# Mutating a nanobody against nuclear receptor 2C2-associated protein

The target is nuclear receptor 2C2-associated protein from Meliponini, possibly a single domain of it: MFDNCPETCWNSDAGTPQWVIINFEQECEVRSFEIEFQGGFVGKNCHLEIGNKETKFHESFYPEDKNALQVFNVKNPKKAKTFKFIFNKSTDFYGRIIIYKLSLYS

The starting nanobody, numbered sequentially along its chain: EVQLVESGGGLVQAGGSLRLSCAASGSSISNYFSGWYRQAPGKQRVVVASISIGGILIYSNSVKGRFTISRDNAKNTVYLQMNSLKPEDTAVYYCWLIDRSSNDYWGQGTQVTVSS

The predicted pose of the binder on its target:
Amino acid sequence: MFDNCPETCWNSDAGTPQWVIINFEQECEVRSFEIEFQGGFVGKNCHLEIGNKETKFHESFYPEDKNALQVFNVKNPKKAKTFKFIFNKSTDFYGRIIIYKLSLYS
Amino acid sequence: EVQLVESGGGLVQAGGSLRLSCAASGSSISNYFSGWYRQAPGKQRVVVASISIGGILIYSNSVKGRFTISRDNAKNTVYLQMNSLKPEDTAVYYCWLIDRSSNDYWGQGTQVTVSS
């Protein structure tokens, strides 16, 4: 429900990024990844963060809104233990993101 | 027909913890994506956390590792463990399920109030 109160009209939680973190015990060089979304619940304005606070690298990726396994290549692979998939928006009106498969390949 | 009943909300002091439960009936939760969203007064509903059929966990940045979603297929229940609660976590929390055909189901919500 949208309100008429000025203080509650600002929307600090709307569009809050959602994320999946993959941590490995040893450094890995991810060269590609696959994601299967459910159409209508697909991430938009997405990027992959590689590494931690001190050595983060990021690359954008652009999923299509469909029920299909989609393959993405990493342009500048780096060795890291942490890979964070960030979805700033969703194709769903309520912001839901539905992932059936997420696989990382070296 | 799938029915969802949330429980576990209430009043808690800042820094405290709550565990929300979403008991499902009419179908097995193992066939659904599950999640929680919340709606604070005067704001839109926003996703807090979700869990895929295959166990992939997705979290909103707003909960920053303080919340953990899980499920127990034997009890047909989805959980949200909320730690280090803050006043800004005050909201009605809703459970939802979605199948592969985009049929979704929503609970009636449970109130969480975090006092300073």

All structures here are computed rather than measured, so read every effect on binding as a prediction.

1. What happens when the nanobody's Phe33 goes to Lys and its Ile98 to Trp? Predicted binding is sharply reduced. In the parent, here the starting design, Phe33 in CDR1 rests against target Ile98, Ile99 and Tyr100, while the nanobody's Ile98 in CDR3 meets target Phe41 and Ile98. The variant has no reliable pose. A charge and a bulky ring may both fit this largely hydrophobic patch poorly.

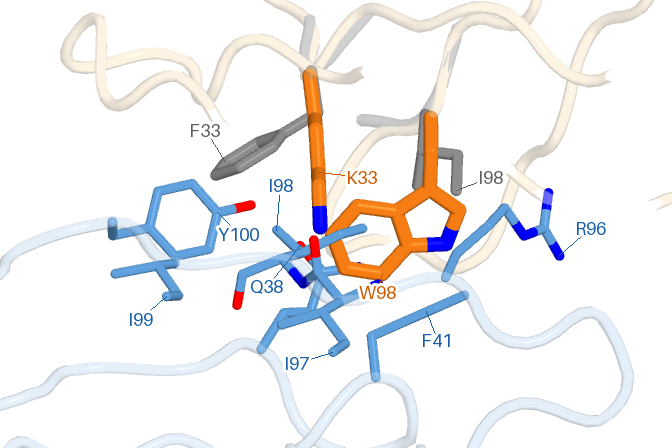
Phe33 to Lys and Ile98 to Trp laid onto the parent's pose near target Phe41, Ile98 and Tyr100, with old side chains gray, new ones orange and target residues blue. These views use one predicted model apiece and draw its polar contacts as dashes; some don't hold up in repeat predictions, and the text doesn't count them.

2. How about Asp99 to Ser with Ser102 to Gly, both in CDR3? The pair scores far below the parent. The backbone of Asp99 hydrogen-bonds to target Gln38, as does Ser102, which also touches target Phe41. The mutant cannot be placed with confidence. Glycine removes a hydroxyl and adds flexibility, which could loosen the loop's hold on Gln38.

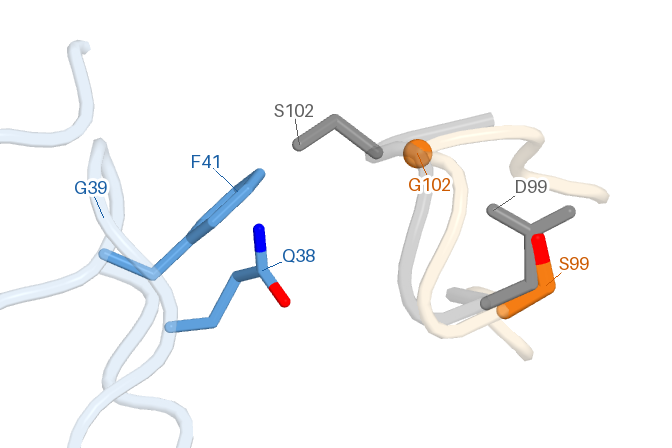
Asp99 to Ser and Ser102 to Gly beside target Gln38, Gly39 and Phe41.

3. What if Phe33 to Lys is paired with Ser102 to Arg? Predicted binding is greatly reduced, and no dependable pose emerges. Long, positive side chains replace the ring against target Ile98 and the small serine beside target Gln38 and Phe41. Either could be hard to accommodate.

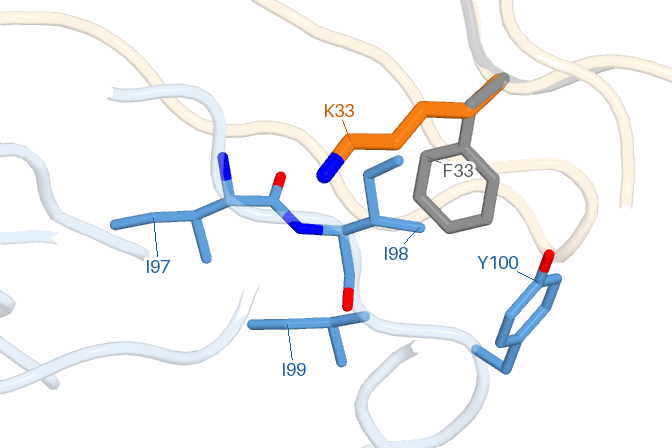
Phe33 to Lys laid onto the parent's pose, with target Ile97, Ile98, Ile99 and Tyr100.

4. What do Phe33 to His and, in CDR2, Tyr59 to Ser do? Predicted binding is improved, and this design becomes the parent. His33 still lies against target Ile98 and Tyr100, no longer Ile99, and adds hydrogen bonds to Gln38 and Tyr100. Ser59 keeps the tyrosine's contact and backbone hydrogen bond with target Trp19. Elsewhere, nanobody Ser52 gains a bond to the backbone of target Ile99, while nanobody Ile58 leaves target Val20. A polar ring plausibly suits the edge of a hydrophobic patch, though the mutations share the credit.

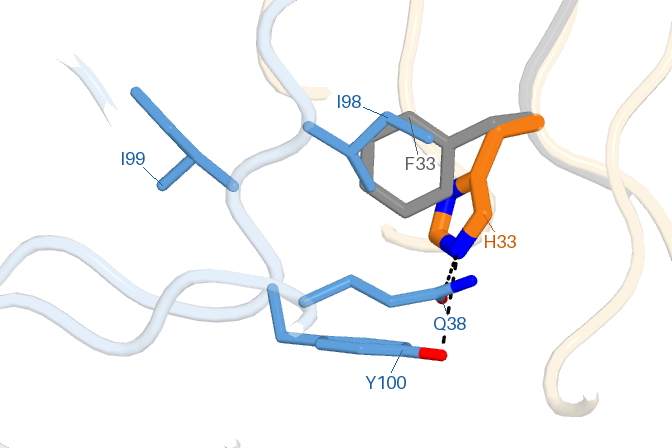
Phe33 to His among target Gln38, Ile98, Ile99 and Tyr100.

5. Where do Ile98 to Leu and Asp99 to Phe take CDR3? Far below the parent. The isoleucine touches target Phe41, Arg96 and Ile98, but leucine keeps only Phe41. Phe99 finds no lasting partner, and target Gln38 loses its hydrogen bonds to nanobody positions 33, 99 and 102. Framework Tyr37 picks up target Tyr94 and Arg96, apparently too little to offset a disturbed loop.

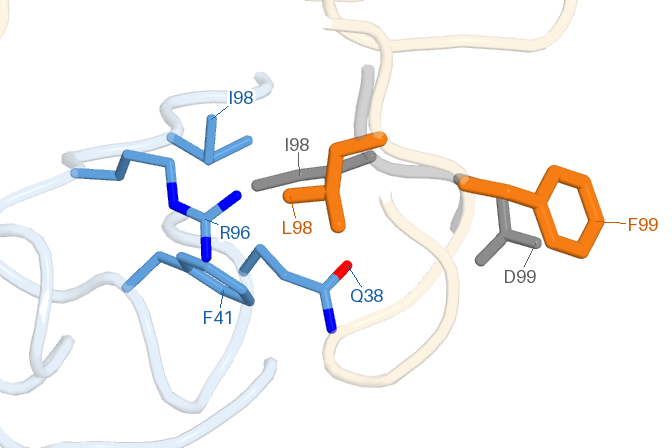
Ile98 to Leu and Asp99 to Phe near target Gln38, Phe41, Arg96 and Ile98.

6. What comes of Leu57 to Arg with Asp104 to His? Predicted binding is heavily reduced, and the pose becomes uncertain. Leu57 in CDR2 only grazes target Trp19 and Val20, whereas Asp104 in CDR3 forms a salt bridge with target Arg96. Histidine cannot supply that negative charge, making it the likelier cause.

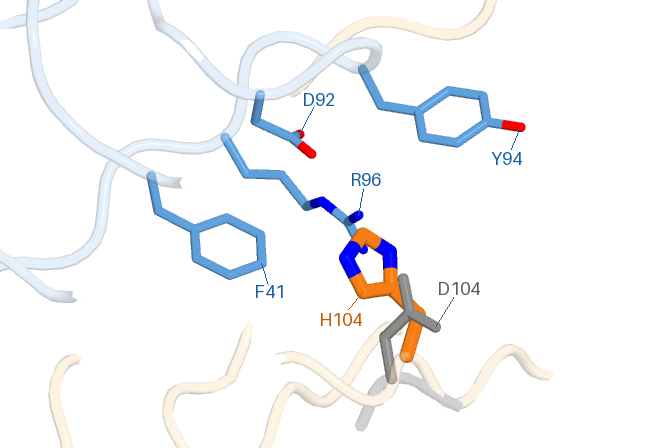
Asp104 to His laid onto the parent's pose, with target Phe41, Asp92, Tyr94 and Arg96.

7. How do Ile56 to Met and Ile98 to Tyr fare? They score far below the parent, with no trustworthy pose. Ile56 in CDR2 nestles against target Val20, Ile99 and Lys101, and the nanobody's Ile98 sits by target Phe41 and Arg96. Flexible methionine and bulky tyrosine may fit these sites less well than compact, branched side chains.

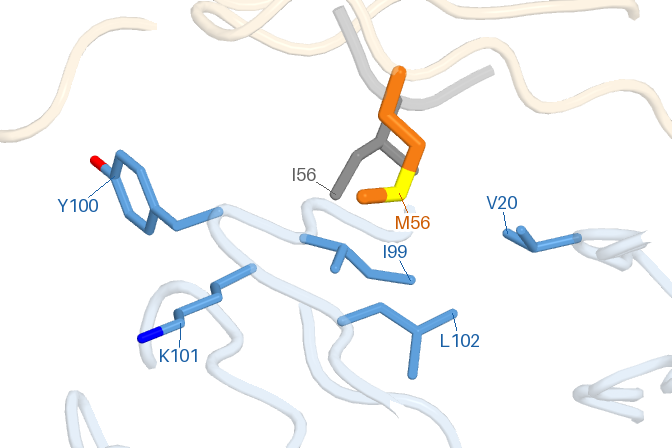
Ile56 to Met laid onto the parent's pose, near target Val20, Ile99, Lys101 and Leu102.

8. What about Asp99 to Glu together with Asp104 to Gly? Predicted binding is strongly reduced, and the complex cannot be modelled confidently. Glutamate keeps the charge at position 99, whose bond to target Gln38 comes from the backbone. Glycine removes the acid that pairs with target Arg96, which looks like the more serious change.

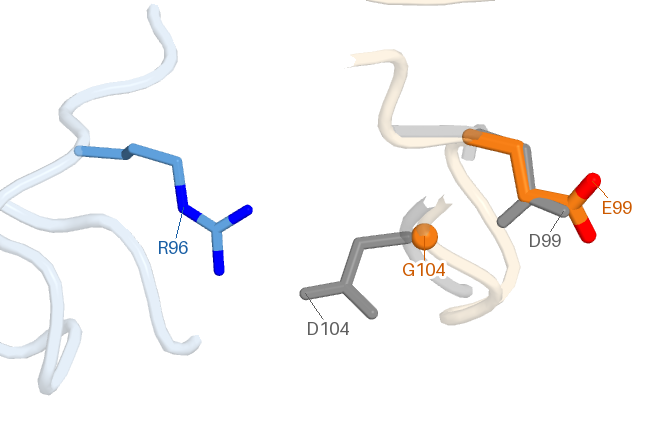
Asp99 to Glu and Asp104 to Gly laid onto the parent's pose, with target Arg96.

9. What follows from His33 to Gly and Ile98 to Val? The variant lands far below the parent and has no convincing pose. Glycine gives up the ring that hydrogen-bonds to target Gln38 and Tyr100, while valine trims the side chain against target Phe41 and Arg96. Both original residues touch target Ile98, so shrinking them together may leave it poorly covered.

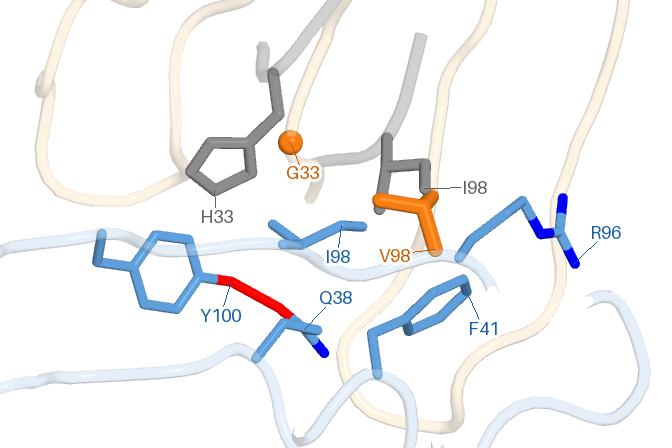
His33 to Gly and Ile98 to Val near target Gln38, Phe41, Ile98 and Tyr100.

10. How does CDR2 respond to Ile56 to Glu and Leu57 to Pro? Predicted binding is much reduced, with no clear placement on the target. Glutamate brings a charge to the site by hydrophobic target Val20 and Ile99, even if Lys101 is nearby. Leu57 makes little contact, but proline there could distort the nanobody's backbone.

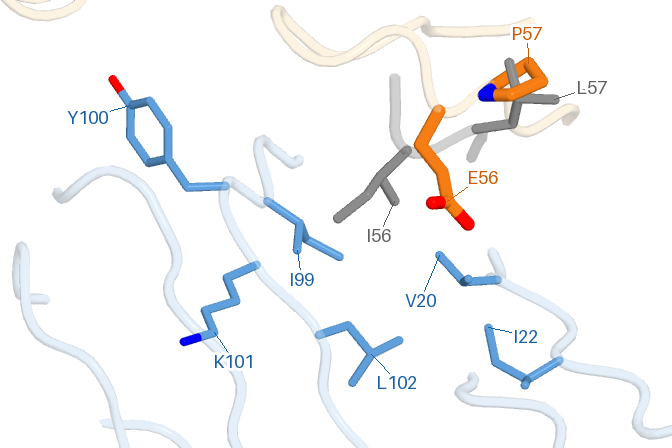
Ile56 to Glu and Leu57 to Pro laid onto the parent's pose, near target Val20, Ile99 and Lys101.

11. What is the effect of Ile56 to Leu with Ile98 to Thr? Predicted binding is essentially unchanged, and the parent stays. Leu56 holds target Val20 and Ile99 and trades Lys101 for Leu102. Thr98 loses target Phe41 but keeps Ile98 and hydrogen-bonds to Arg96. Meanwhile, His33 loses its bonds to target Gln38 and Tyr100, and nanobody Trp106 leaves target Tyr94. Threonine branches like isoleucine, and its hydroxyl may compensate for some lost contact.

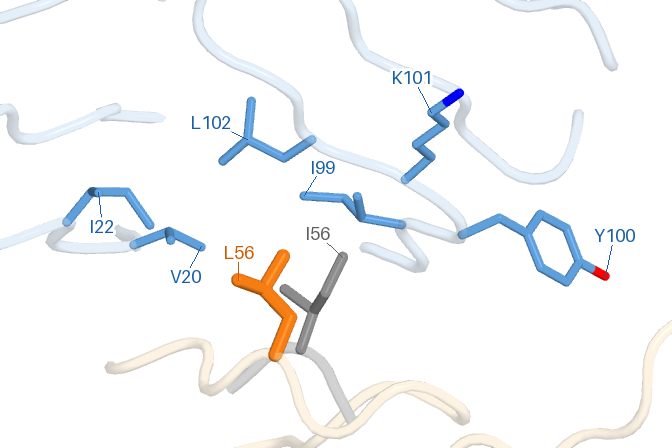
Ile56 to Leu beside target Val20, Ile99, Lys101 and Leu102.

12. What do Ser50 to Asn and Ser102 to Pro bring? A large reduction in predicted binding. Ser50 in CDR2 only brushes target Ile97, and asparagine reaches that residue's backbone with a hydrogen bond. Nanobody Ile58 also regains target Val20. Pro102 still touches target Phe41, but the bonds from positions 102 and 99 to target Gln38 disappear, a loss that may outweigh the gains.

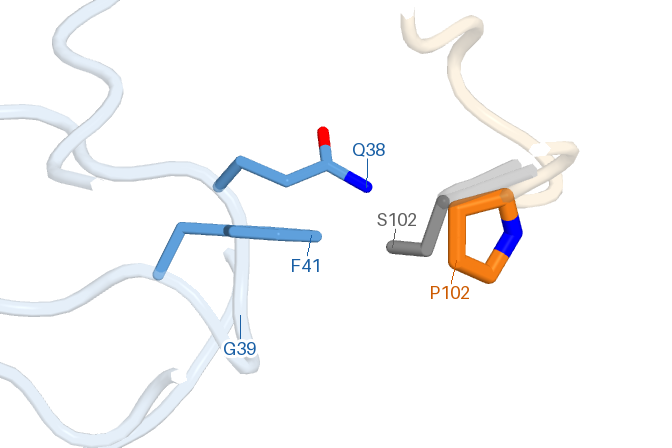
Ser102 to Pro next to target Gln38, Gly39 and Phe41.

13. And Ile56 to Leu combined with Leu57 to Arg? The pair scores about level with the parent and is not kept. Leu56 retains target Val20 and Ile99, while Arg57, like the leucine before it, hardly meets the target. Nanobody Ile58 swaps target Gln18 for Val20, and the bonds from His33 to target Gln38 and Ser52 to target Ile99 are lost. Arginine's tolerance here points to Asp104 to His as the trouble in step 6.

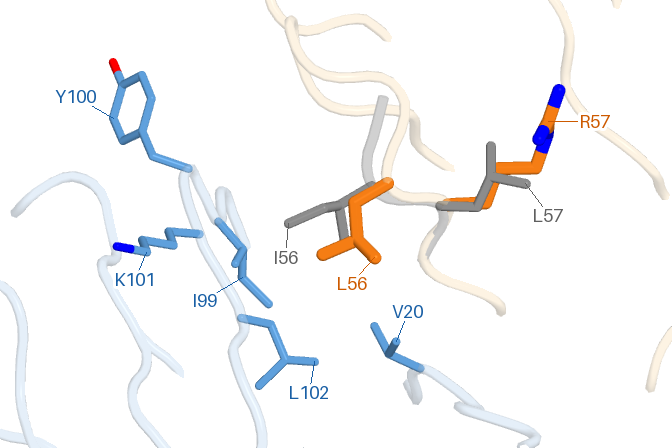
Ile56 to Leu and Leu57 to Arg near target Val20, Ile99 and Lys101.

14. What happens with Ser50 to Arg and Leu57 to Asn? The design scores far below the parent, and its pose is unresolved. The original residues only skim the target, Ser50 at Ile97 and Leu57 at Trp19 and Val20, so lost contacts explain little. Arginine may be too large for the space at position 50.

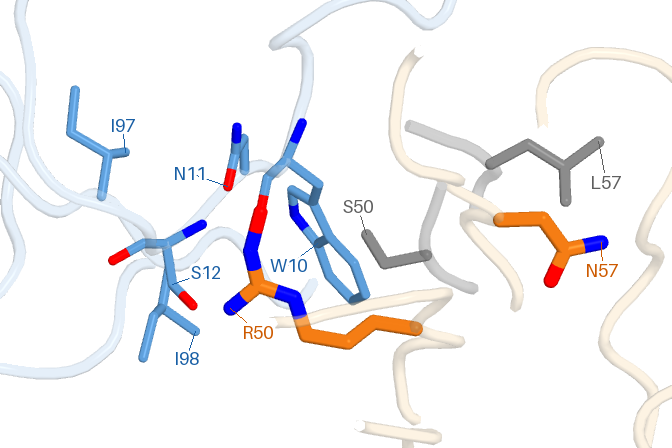
Ser50 to Arg and Leu57 to Asn, with target Asn11, Ser12, Ile97 and Ile98.

15. How does Ser50 to Asp do alongside Ser102 to Gly? Predicted binding is again sharply reduced, without a credible pose. Aspartate puts a charge near hydrophobic target Ile97, and glycine removes the hydroxyl beside target Gln38. Either could be responsible, since neither mutation is tested alone.

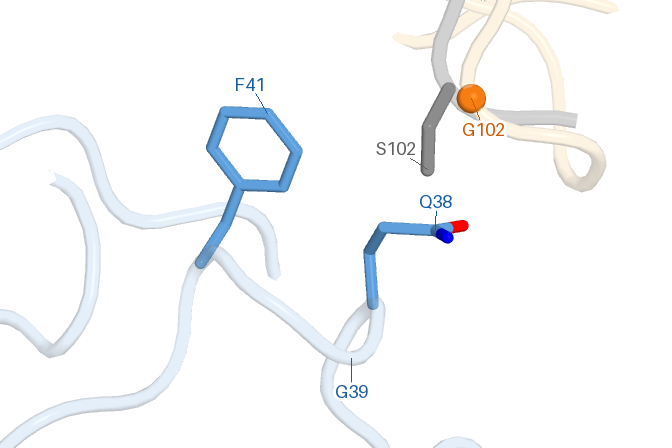
Ser102 to Gly beside target Gln38, Gly39 and Phe41.

16. What about Ile56 to Arg with Asp104 to Asn? This variant falls far below the parent and finds no settled position. Arginine replaces a hydrophobic contact on target Val20 and Ile99 with a positive charge near Lys101. Asparagine keeps aspartate's shape but cannot form its salt bridge to target Arg96. Both changes plausibly hurt.

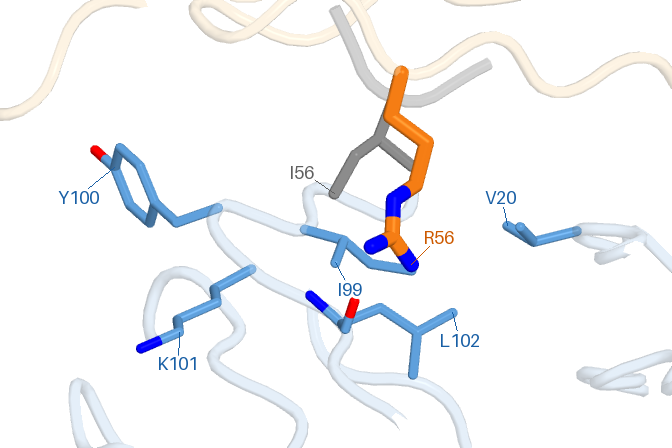
Ile56 to Arg laid onto the parent's pose, near target Val20, Ile99 and Lys101.

17. What results from Ile53 to Pro and Asp104 to Glu? Predicted binding is improved, and the pair is carried forward as the new parent. Ile53 in CDR2 scarcely reaches target Tyr100, whereas proline sits against it. Glu104 preserves the salt bridge to target Arg96. His33 gives up target Gln38 and Tyr100 for a hydrogen bond to the backbone of Ile97, and nanobody Tyr37 now touches target Tyr94 and hydrogen-bonds to Arg96. Proline often stacks well on aromatic rings, and the longer acid may allow a better seating, but their contributions cannot be separated.

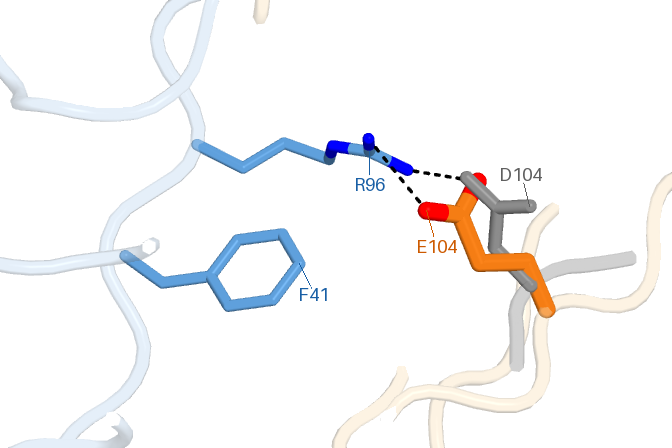
Asp104 to Glu with target Phe41 and Arg96.

18. What do Ile58 to Leu and Ser59 to His do in CDR2? They score far below the parent, which is retained. Leu58 keeps target Gln18 and Ile97, loses Ile99 and adds Trp19, Val20 and Phe87. His59 holds target Trp19 as serine does, and nanobody Asn61 gains a hydrogen bond to it. However, His33 loses its bond to target Ile97, and Tyr37 lets go of target Tyr94 and Arg96. The local gains may come at the cost of shifting the rest of the interface.

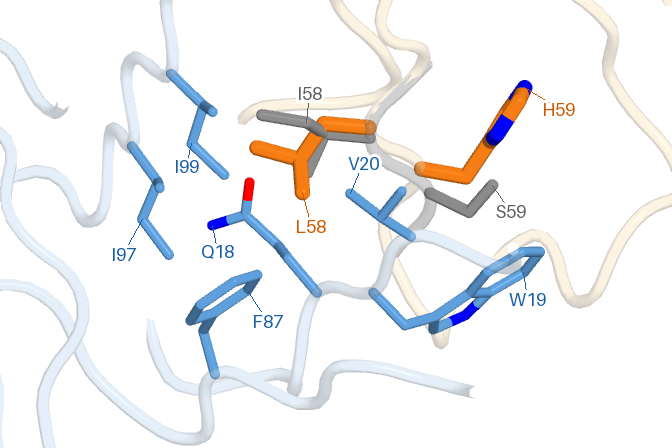
Ile58 to Leu and Ser59 to His among target Gln18, Trp19, Val20, Phe87, Ile97 and Ile99.

The best design is the one from step 17, carrying Phe33 to His, Ile53 to Pro, Tyr59 to Ser and Asp104 to Glu. It scores far above the start, and its predicted interface is moderately confident.

Its sequence: EVQLVESGGGLVQAGGSLRLSCAASGSSISNYHSGWYRQAPGKQRVVVASISPGGILISSNSVKGRFTISRDNAKNTVYLQMNSLKPEDTAVYYCWLIDRSSNEYWGQGTQVTVSS

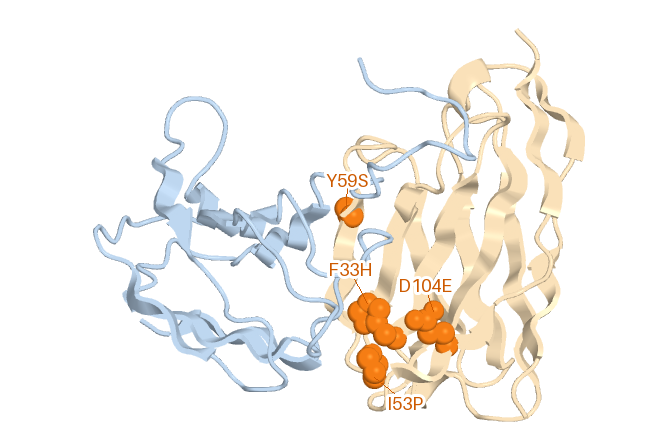
The final complex, with the target pale blue, the nanobody pale orange and the side chains that differ from the start as orange spheres.

What does this target want from a binder? Since the mutations all come in pairs, advice on single positions is inference. The predictions favor an acid at nanobody position 104 facing target Arg96, with nanobody Tyr37, Val47 and Trp96 gathered around that arginine. They also favor keeping Asp99 and Ser102, which hydrogen-bond to target Gln38, while nanobody Arg100 pairs with target Glu36.

Over the hydrophobic surface of target Val20 and Ile97 to Ile99, the predictions prefer branched side chains: Ile or Leu at 56, Ile at 58, and Ile or possibly Thr at 98. The best design adds a polar ring at 33 and proline at 53 against target Tyr100. Nanobody positions 59 and 61 bond backbone to backbone with target Trp19 and Pro17, and serine suffices at 59.

The predictions argue against losing the negative charge at 104, putting charges at 33 or 56, placing large aromatics at 98, or replacing the small serines at 50 and 102. An added contact is a poor trade if it loosens the hold on target Gln38 or Arg96.